A binder to this site on ribosome-binding factor A from Chrysiogenaceae faces a chemically mixed surface. Leucines on a loop and on β-strands lie close to polar side chains and accessible backbone groups, so a nanobody must cover hydrocarbon without stranding groups that give up their hydrogen bonds to water. All structures and binding effects described here come from computational prediction, and none is measured.

Target sequence: MSIRTEKVNSLVLQTLSQIIQKEIPLDYGLVNVNSVQTSGDLSMAKVYYGVLGSEDQVAMAIDYIDQHSRSLQHLLNQQLRHMKTVPKLRFIFDQGSEHSVRIARILDELKNKEED

Starting nanobody: QVQLQESGGGLVQAGGSLRLSCAASGRTSSLYDAGWFRQAPGKEREFVAAIRSSGGSTNYADSVKGRFTISRDNAKNTVYLQMNSLKPEDTAVYYCAAVMLDSDGRQEYYWGQGTQVTVSS

Predicted structure:
Amino acid sequence: MSIRTEKVNSLVLQTLSQIIQKEIPLDYGLVNVNSVQTSGDLSMAKVYYGVLGSEDQVAMAIDYIDQHSRSLQHLLNQQLRHMKTVPKLRFIFDQGSEHSVRIARILDELKNKEED
Amino acid sequence: QVQLQESGGGLVQAGGSLRLSCAASGRTSSLYDAGWFRQAPGKEREFVAAIRSSGGSTNYADSVKGRFTISRDNAKNTVYLQMNSLKPEDTAVYYCAAVMLDSDGRQEYYWGQGTQVTVSS
Repeated sequence: MSIRTEKVNSLVLQTLSQIIQKEIPLDYGLVNVNSVQTSGDLSMAKVYYGVLGSEDQVAMAIDYIDQHSRSLQHLLNQQLRHMKTVPKLRFIFDQGSEHSVRIARILDELKNKEED
Repeated sequence: QVQLQESGGGLVQAGGSLRLSCAASGRTSSLYDAGWFRQAPGKEREFVAAIRSSGGSTNYADSVKGRFTISRDNAKNTVYLQMNSLKPEDTAVYYCAAVMLDSDGRQEYYWGQGTQVTVSS
């Protein structure tokens, strides 16, 4: 990964995180951007996001982001209009936040069995 | 590096009130949406309330609307949950959560350790 793509990753992450906090209603829980992974030619960026909320809120947030991805892209383009190229965003729900909690629970269960 | 600390829990009679506090310490940023969650014994953790970092927008679970109020004091890096007209079914461990942008520009979830609220009938 080049220094240029890492700089774009950080800029997109910071800018998009601010956009999300302003634009996505709290009805959808607490939405966050976990990481951004920009392609080498800067044409596309994978945006990994997570959601803290009820099961219904998580489901609604995923649907909201899917249906509003073009609007979020537009807002990003406007804030980064000084850049020669702003990557096209692909939003990916990050099961890693859920996965990390699930792994922690599994490790706790194994620890408890060993103590018995 | 960011830590969340809940306080203000305790034992209270039904119909009573409590105010929970969630103080954030460490290197925090202005991107600080926060929420309260609770977990009763034998149940999954459930959403209670959330507050936006800017503009002060709030959202509440239906079970607490009209009784609970979330608020924040940005100067103290603290989020509050005012709980009125408490019911035995409000008994749970209450957790504070926040979404913060750290100094490296990364956005992460942070959880507190929880504070017990017990409402006796």

Numbering is sequential along each chain, rather than by an antibody scheme. Initially, the nanobody's CDR1 and CDR2 meet target Q21 and L26, CDR3 lies across the strands around target N32, and framework residues F37 and W111 rest on target L52. Each round changes the current lead and is compared with it.

## Round 1: Two CDR3 positions

Q107->S + Y109->F improves predicted binding and becomes the current lead. Binder Y109 hydrogen-bonds to target N32 and the G50 and V51 backbone. Phenylalanine gives up these bonds but packs more widely, adding target L30, V31 and I103, which suggests that this patch suits a nonpolar ring. Binder S107 trades glutamine's bonds to target S17 and V33 for a backbone bond to N32. Neither change is tested alone.

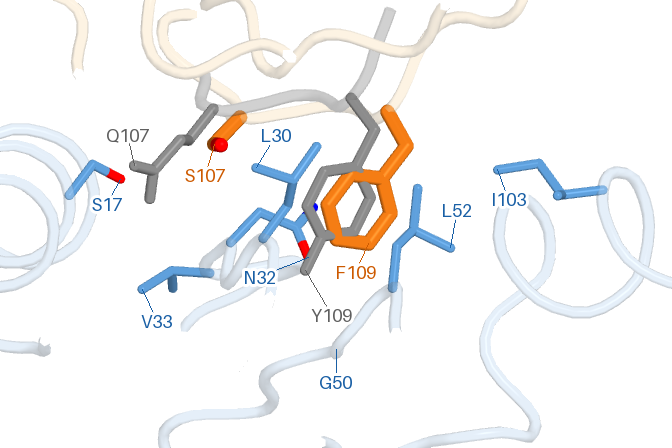
Q107->S + Y109->F near target S17, L30, N32 and L52, with old side chains gray, new ones orange and target residues blue. In every panel, a dashed line is a polar contact in that particular model; the text goes by what most predictions agree on, which may be fewer bonds.

## Round 2: Larger CDR3 side chains

M100->W + S107->L is predicted to bind worse. Binder L107 keeps the backbone bond to target N32 and adds packing there, while neither residue at 100 steadily touches the target. The contacts do not explain the loss.

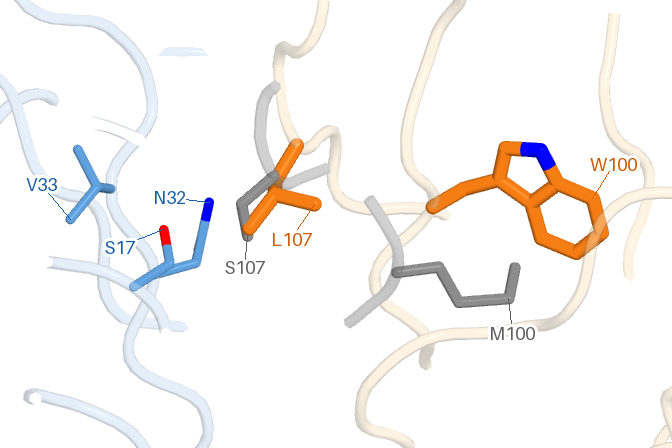
M100->W + S107->L with target S17, N32 and V33.

## Round 3: CDR1 residues

Y32->T + G35->Y is strongly disfavored by the calculation, which finds no reliable complex. In the lead, binder Y32 rests on target Q21 and G35 grazes target L30. A ring may not fit where glycine sits.

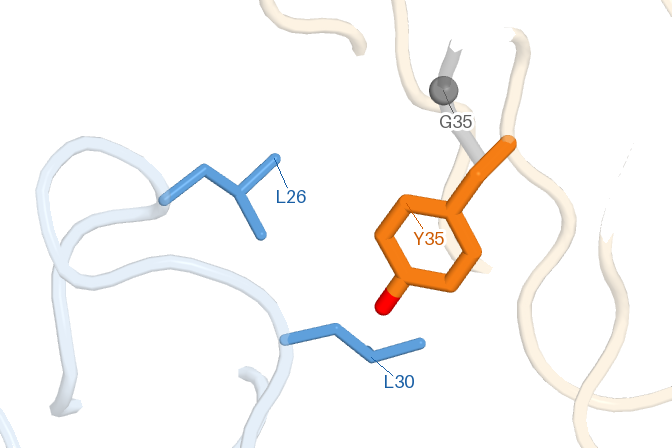
G35->Y beside target L26 and L30.

## Round 4: Along the strand

V99->M + S107->D reduces predicted binding despite added contacts. Binder M99 extends valine's packing on target L30 and N32 to V31, and D107 gains bonds to target S17 and V33. The cost of partly burying a carboxylate may outweigh these, and binder N59 also loses its bond to the target L26 backbone.

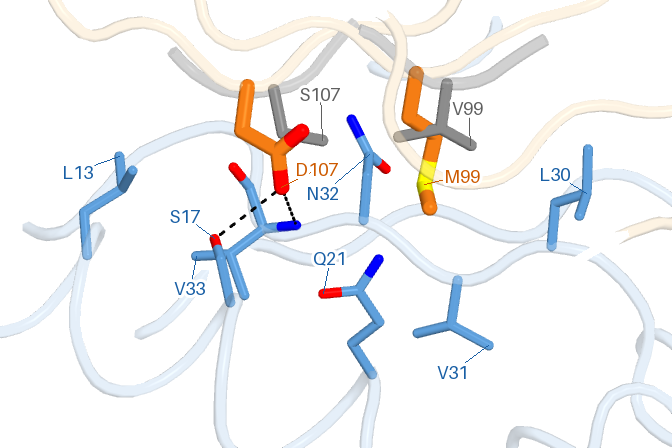
V99->M + S107->D among target S17, L30, V31, N32 and V33.

## Round 5: Facing Q21

D33->G + R52->F brings a large predicted loss, with no dependable binding geometry. Binder D33 makes only light contact, but R52 bonds to the backbone of target Q21 and I24 while packing on Q21 and L26. Phenylalanine cannot donate those bonds, a likely source of the loss.

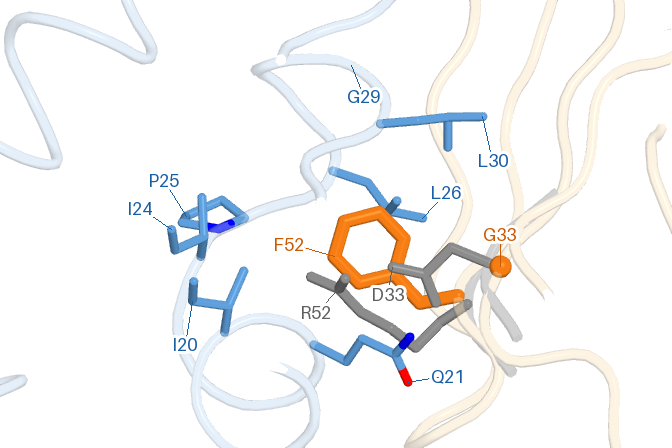
D33->G + R52->F overlaid on the earlier pose, near target Q21, I24 and L26.

## Round 6: Around L30 and L52

G35->I + F109->W is predicted to bind much worse. Binder I35 packs on target L30 and L52. W109 bonds to target N32 and reaches H99, but loses phenylalanine's contacts with L30, V31 and I103. Two larger residues may crowd the same patch.

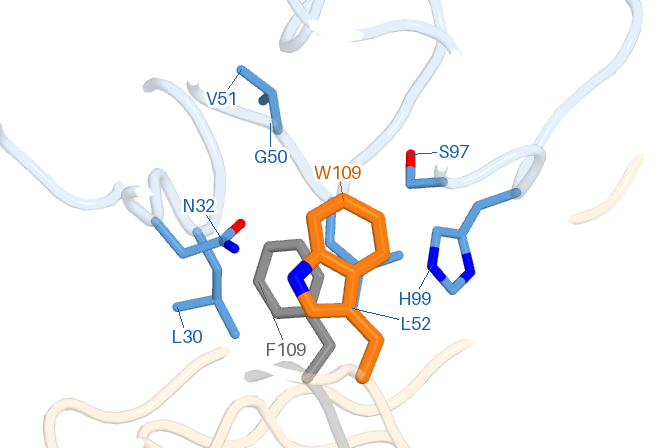
F109->W with target L30, N32, G50, V51, L52 and H99.

## Round 7: Valine and serine

Y32->V + A97->S leaves predicted binding essentially unchanged, and the lead stays. Valine packs on target Q21 as tyrosine does, so an aromatic ring seems unnecessary there. Binder residue 97 only skims target L30 and L52 in either form.

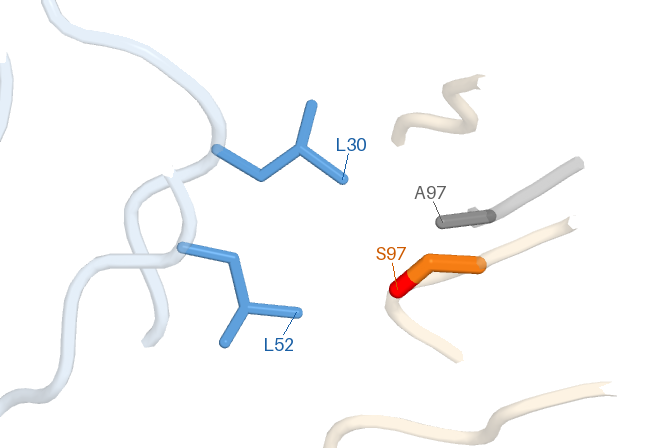
A97->S near target L30 and L52.

## Round 8: Lysine and valine

Y32->K + F109->V is predicted to be deleterious. Binder K32 nearly loses target Q21, and V109 retains only N32 and L52 from the ring's broad footprint. The thinner packing plausibly outweighs a new salt bridge between binder E44 and target R102.

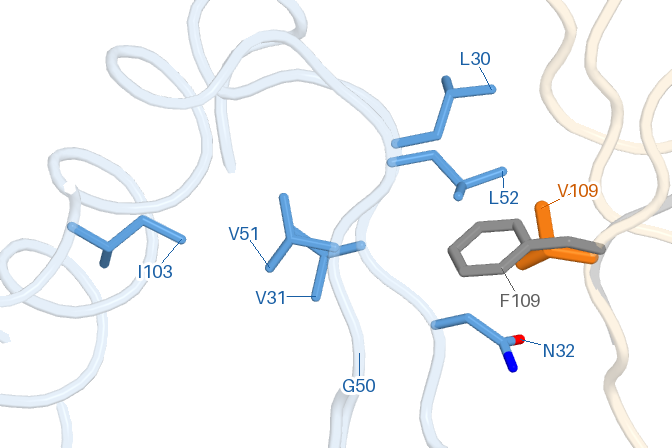
F109->V over target L30, V31, N32, G50, V51 and L52.

## Round 9: CDR1 again

With Y32->N + G35->F, predicted binding falls sharply and the nanobody cannot be placed with confidence. Every enlargement of binder G35 accompanies a large loss, suggesting little room near target L30, although each comes with a second change.

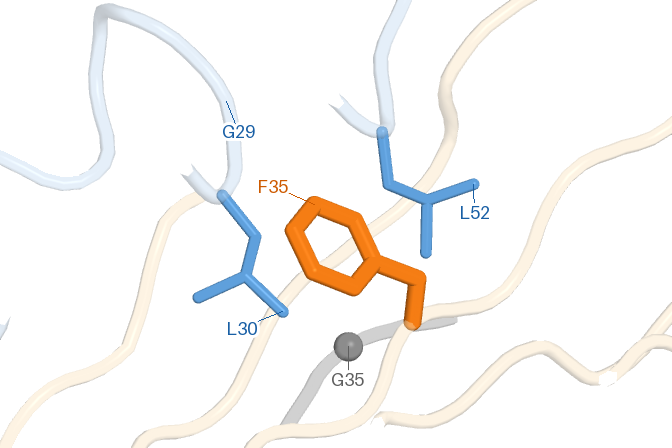
G35->F beside target G29, L30 and L52.

## Round 10: Proline and threonine

R52->P + S107->T is heavily disfavored and yields no credible pose. Proline removes arginine's hydrogen-bond donors from target Q21 and I24 and may distort CDR2. Any effect of threonine on the backbone bond to target N32 is obscured.

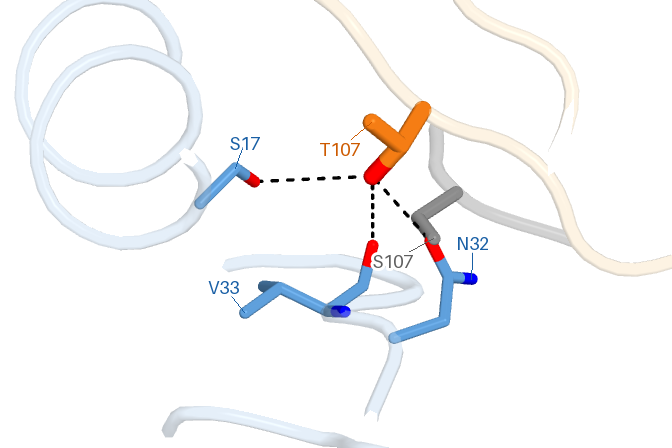
S107->T near target S17, N32 and V33.

## Round 11: Phenylalanine and arginine

D33->F + S107->R greatly reduces predicted binding, leaving the pose uncertain. Both replace small residues, one near target Q21, L26 and L30, the other against target N32. Crowding at either site is possible.

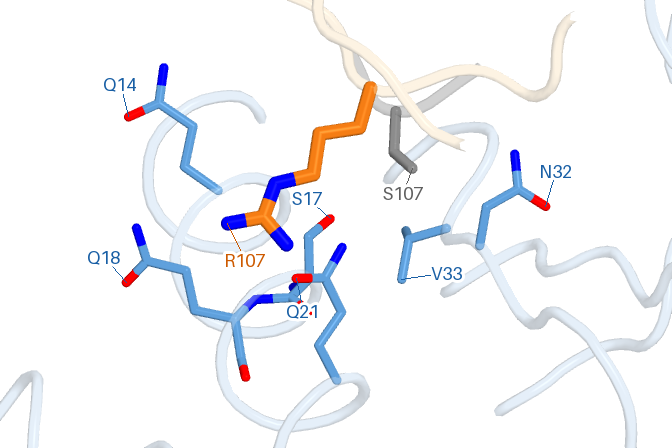
S107->R overlaid on the earlier pose, near target S17, Q21, N32 and V33.

## Round 12: Two charged residues

R52->V + E108->S gives a large predicted loss. Binder V52 still packs on target L26 but forfeits the bonds to the Q21 and I24 backbone. S108 loses glutamate's hydrogen bond and packing with target H99. Both polar attachments may matter.

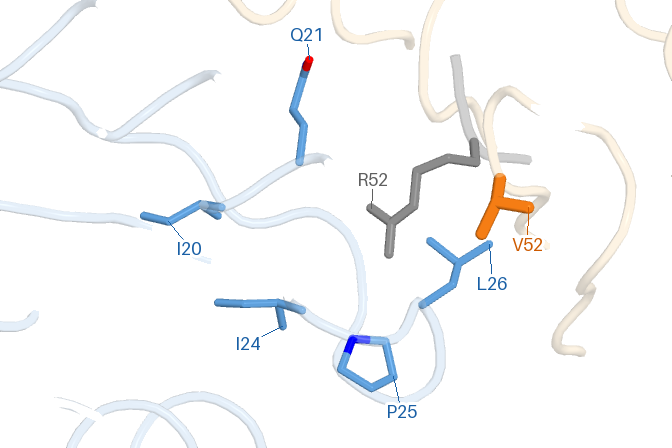
R52->V with target Q21, I24 and L26.

## Round 13: Leucines in CDR1 and CDR2

A34->L + R52->L is predicted to be highly deleterious, and no convincing complex forms. Binder A34 only brushes target L30. Leucine at 52, like the other nonpolar replacements, cannot bond to the target backbone through its side chain, which points to arginine's polar tip as important.

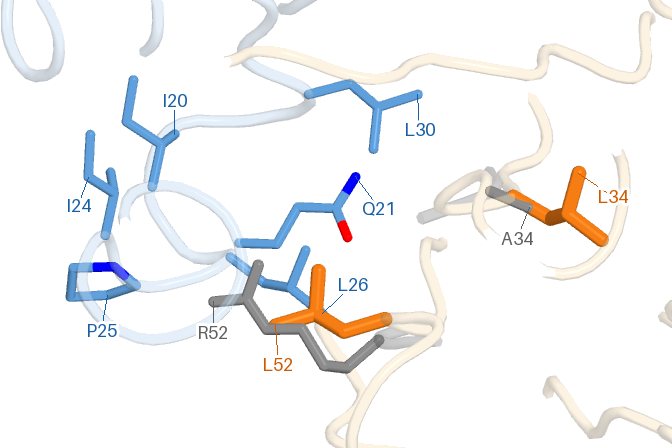
A34->L + R52->L overlaid on the earlier pose, near target Q21, I24, L26 and L30.

## Round 14: Aromatics at the edge

The calculation disfavors S57->Y + D104->W. Binder Y57 turns a glancing contact with target L26 into packing and bonds to target D27, while residue 104 has no lasting contact before or after. These contacts offer no reason for the decline.

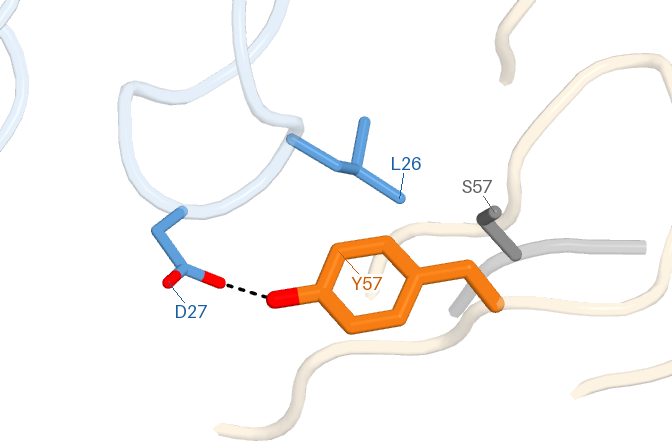
S57->Y beside target L26 and D27.

## Round 15: Serine to leucine

S53->L + S107->L is predicted to bind better and is carried forward. Binder L107 keeps the backbone bond to target N32 and packs on S17 in the neighboring helix, while residue 53 loses its faint contact with target Q21. The new packing may help, but S107->L also appears in the loss of round 2, so its partner change evidently matters.

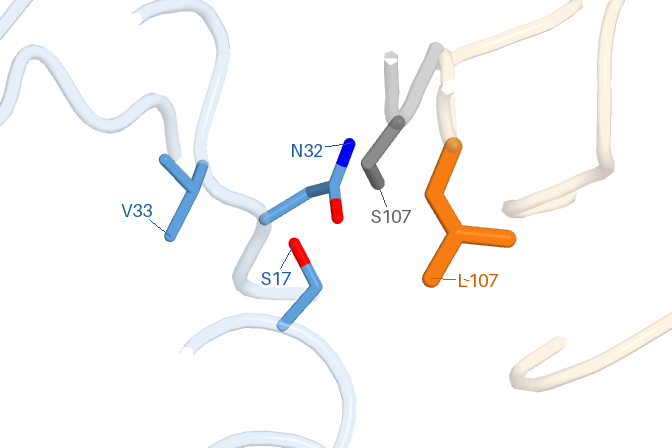
S107->L with target S17, N32 and V33.

## Round 16: Removing charges

D33->I + R106->L lowers predicted binding. Isoleucine packs on target L26 and L30 just as aspartate does. Binder R106, however, packs on target L13 and bonds to the N34 backbone, whereas leucine only grazes L13 and Q14. Losing that reach is a plausible cause.

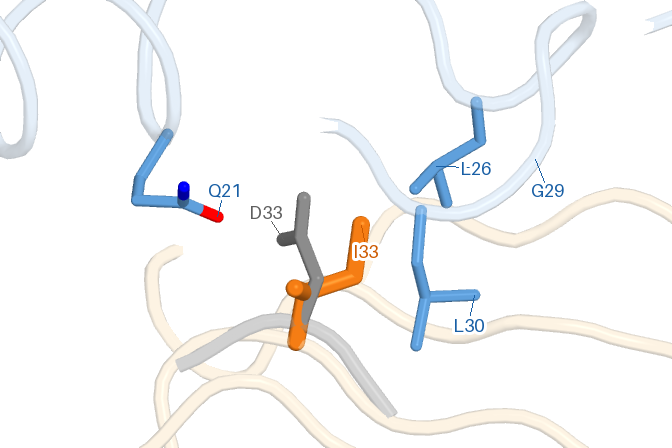
D33->I near target Q21, L26 and L30, with the old binder overlaid on the new pose.

## Round 17: One carbon each

A50->G + V99->I is predicted to bind far worse, and the pose shifts. Glycine loses most of binder A50's packing on target L26, while I99 touches target N32 as valine does. A gap over L26 or extra bulk at 99 could unseat the nanobody.

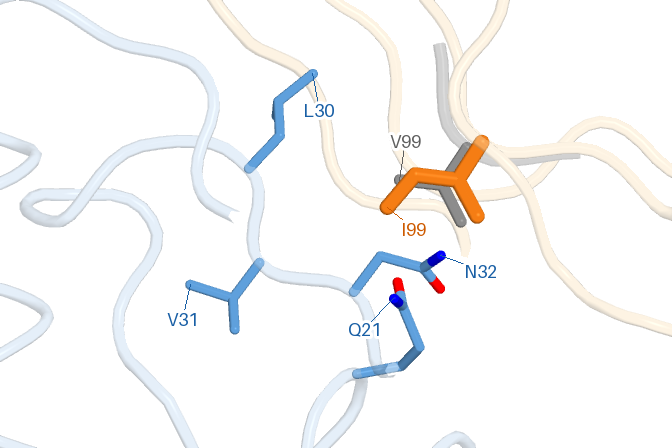
V99->I near target L30, V31 and N32.

## Round 18: Leucine and glutamate

Y32->L + D102->E produces a predicted gain and becomes the current lead. Leucine maintains the packing on target Q21, and binder residue 102 remains without steady contact. Elsewhere, binder G105 gains a backbone bond to target S17, N59 regains its bond to the target L26 backbone, and V99 moves from target N32 to L30, while L107 loses its bond to N32. The benefit may thus be indirect.

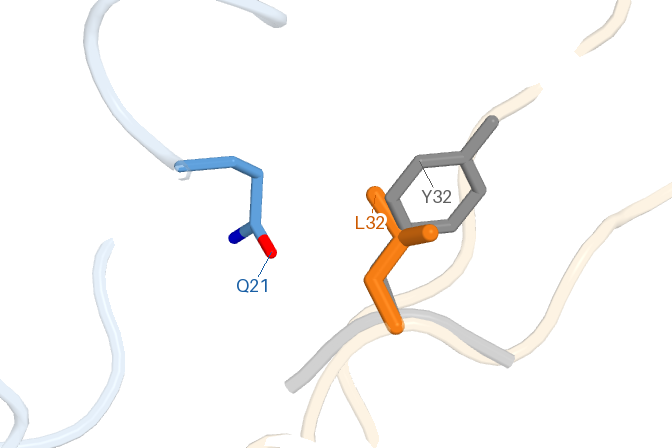
Y32->L beside target Q21.

## Round 19: Asparagine and leucine

I51->N + F109->L is strongly disfavored. Binder residue 51 hardly meets target L26 in either form, but L109, like valine earlier, keeps only target N32 and L52. Binder N59 and G105 also lose their bonds. The ring's coverage appears hard to replace, although asparagine could separately disturb CDR2.

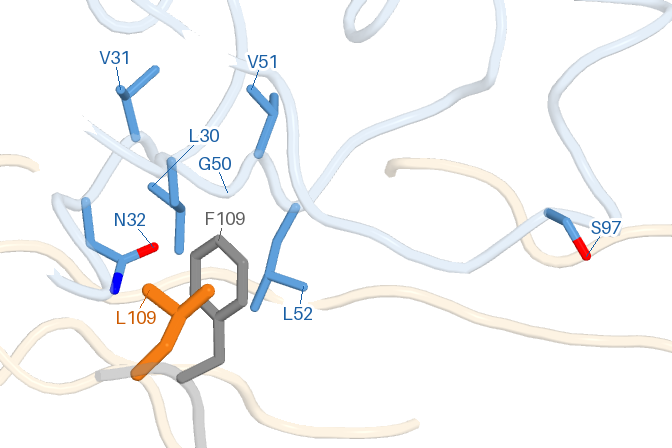
F109->L over target L30, V31, N32, G50, V51 and L52.

## The resulting design

The best design is the lead from round 18, carrying Y32->L + S53->L + D102->E + Q107->L + Y109->F. It has a confidently modelled interface and is predicted to bind far better than the starting nanobody.

Final sequence: QVQLQESGGGLVQAGGSLRLSCAASGRTSSLLDAGWFRQAPGKEREFVAAIRLSGGSTNYADSVKGRFTISRDNAKNTVYLQMNSLKPEDTAVYYCAAVMLESDGRLEFYWGQGTQVTVSS

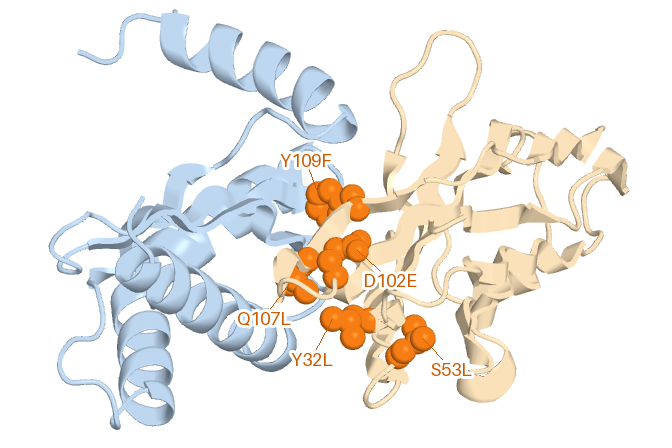
The final complex, with the target pale blue, the binder pale orange and side chains that differ from the start as orange spheres.

Because the changes come in pairs, individual preferences remain inferences. The predictions favor phenylalanine at binder 109, spread across target L30 to N32 and G50 to L52, with framework F37 and W111 also covering L52. At binder 52 they favor arginine, which both packs on target L26 and bonds to the Q21 and I24 backbone.

Around these anchors, the favored design places binder A50, D33 and N59 against target L26, V99 on L30, and R106 on L13. Leucine at binder 107 fits between target S17 and the N32 strand, and a nonpolar residue at binder 32 suffices against target Q21.

The calculations argue against enlarging binder G35, making position 52 nonpolar, or replacing F109 with tryptophan or an aliphatic residue. They also caution against charge at binder 107, and against assuming that added contacts alone will improve predicted binding.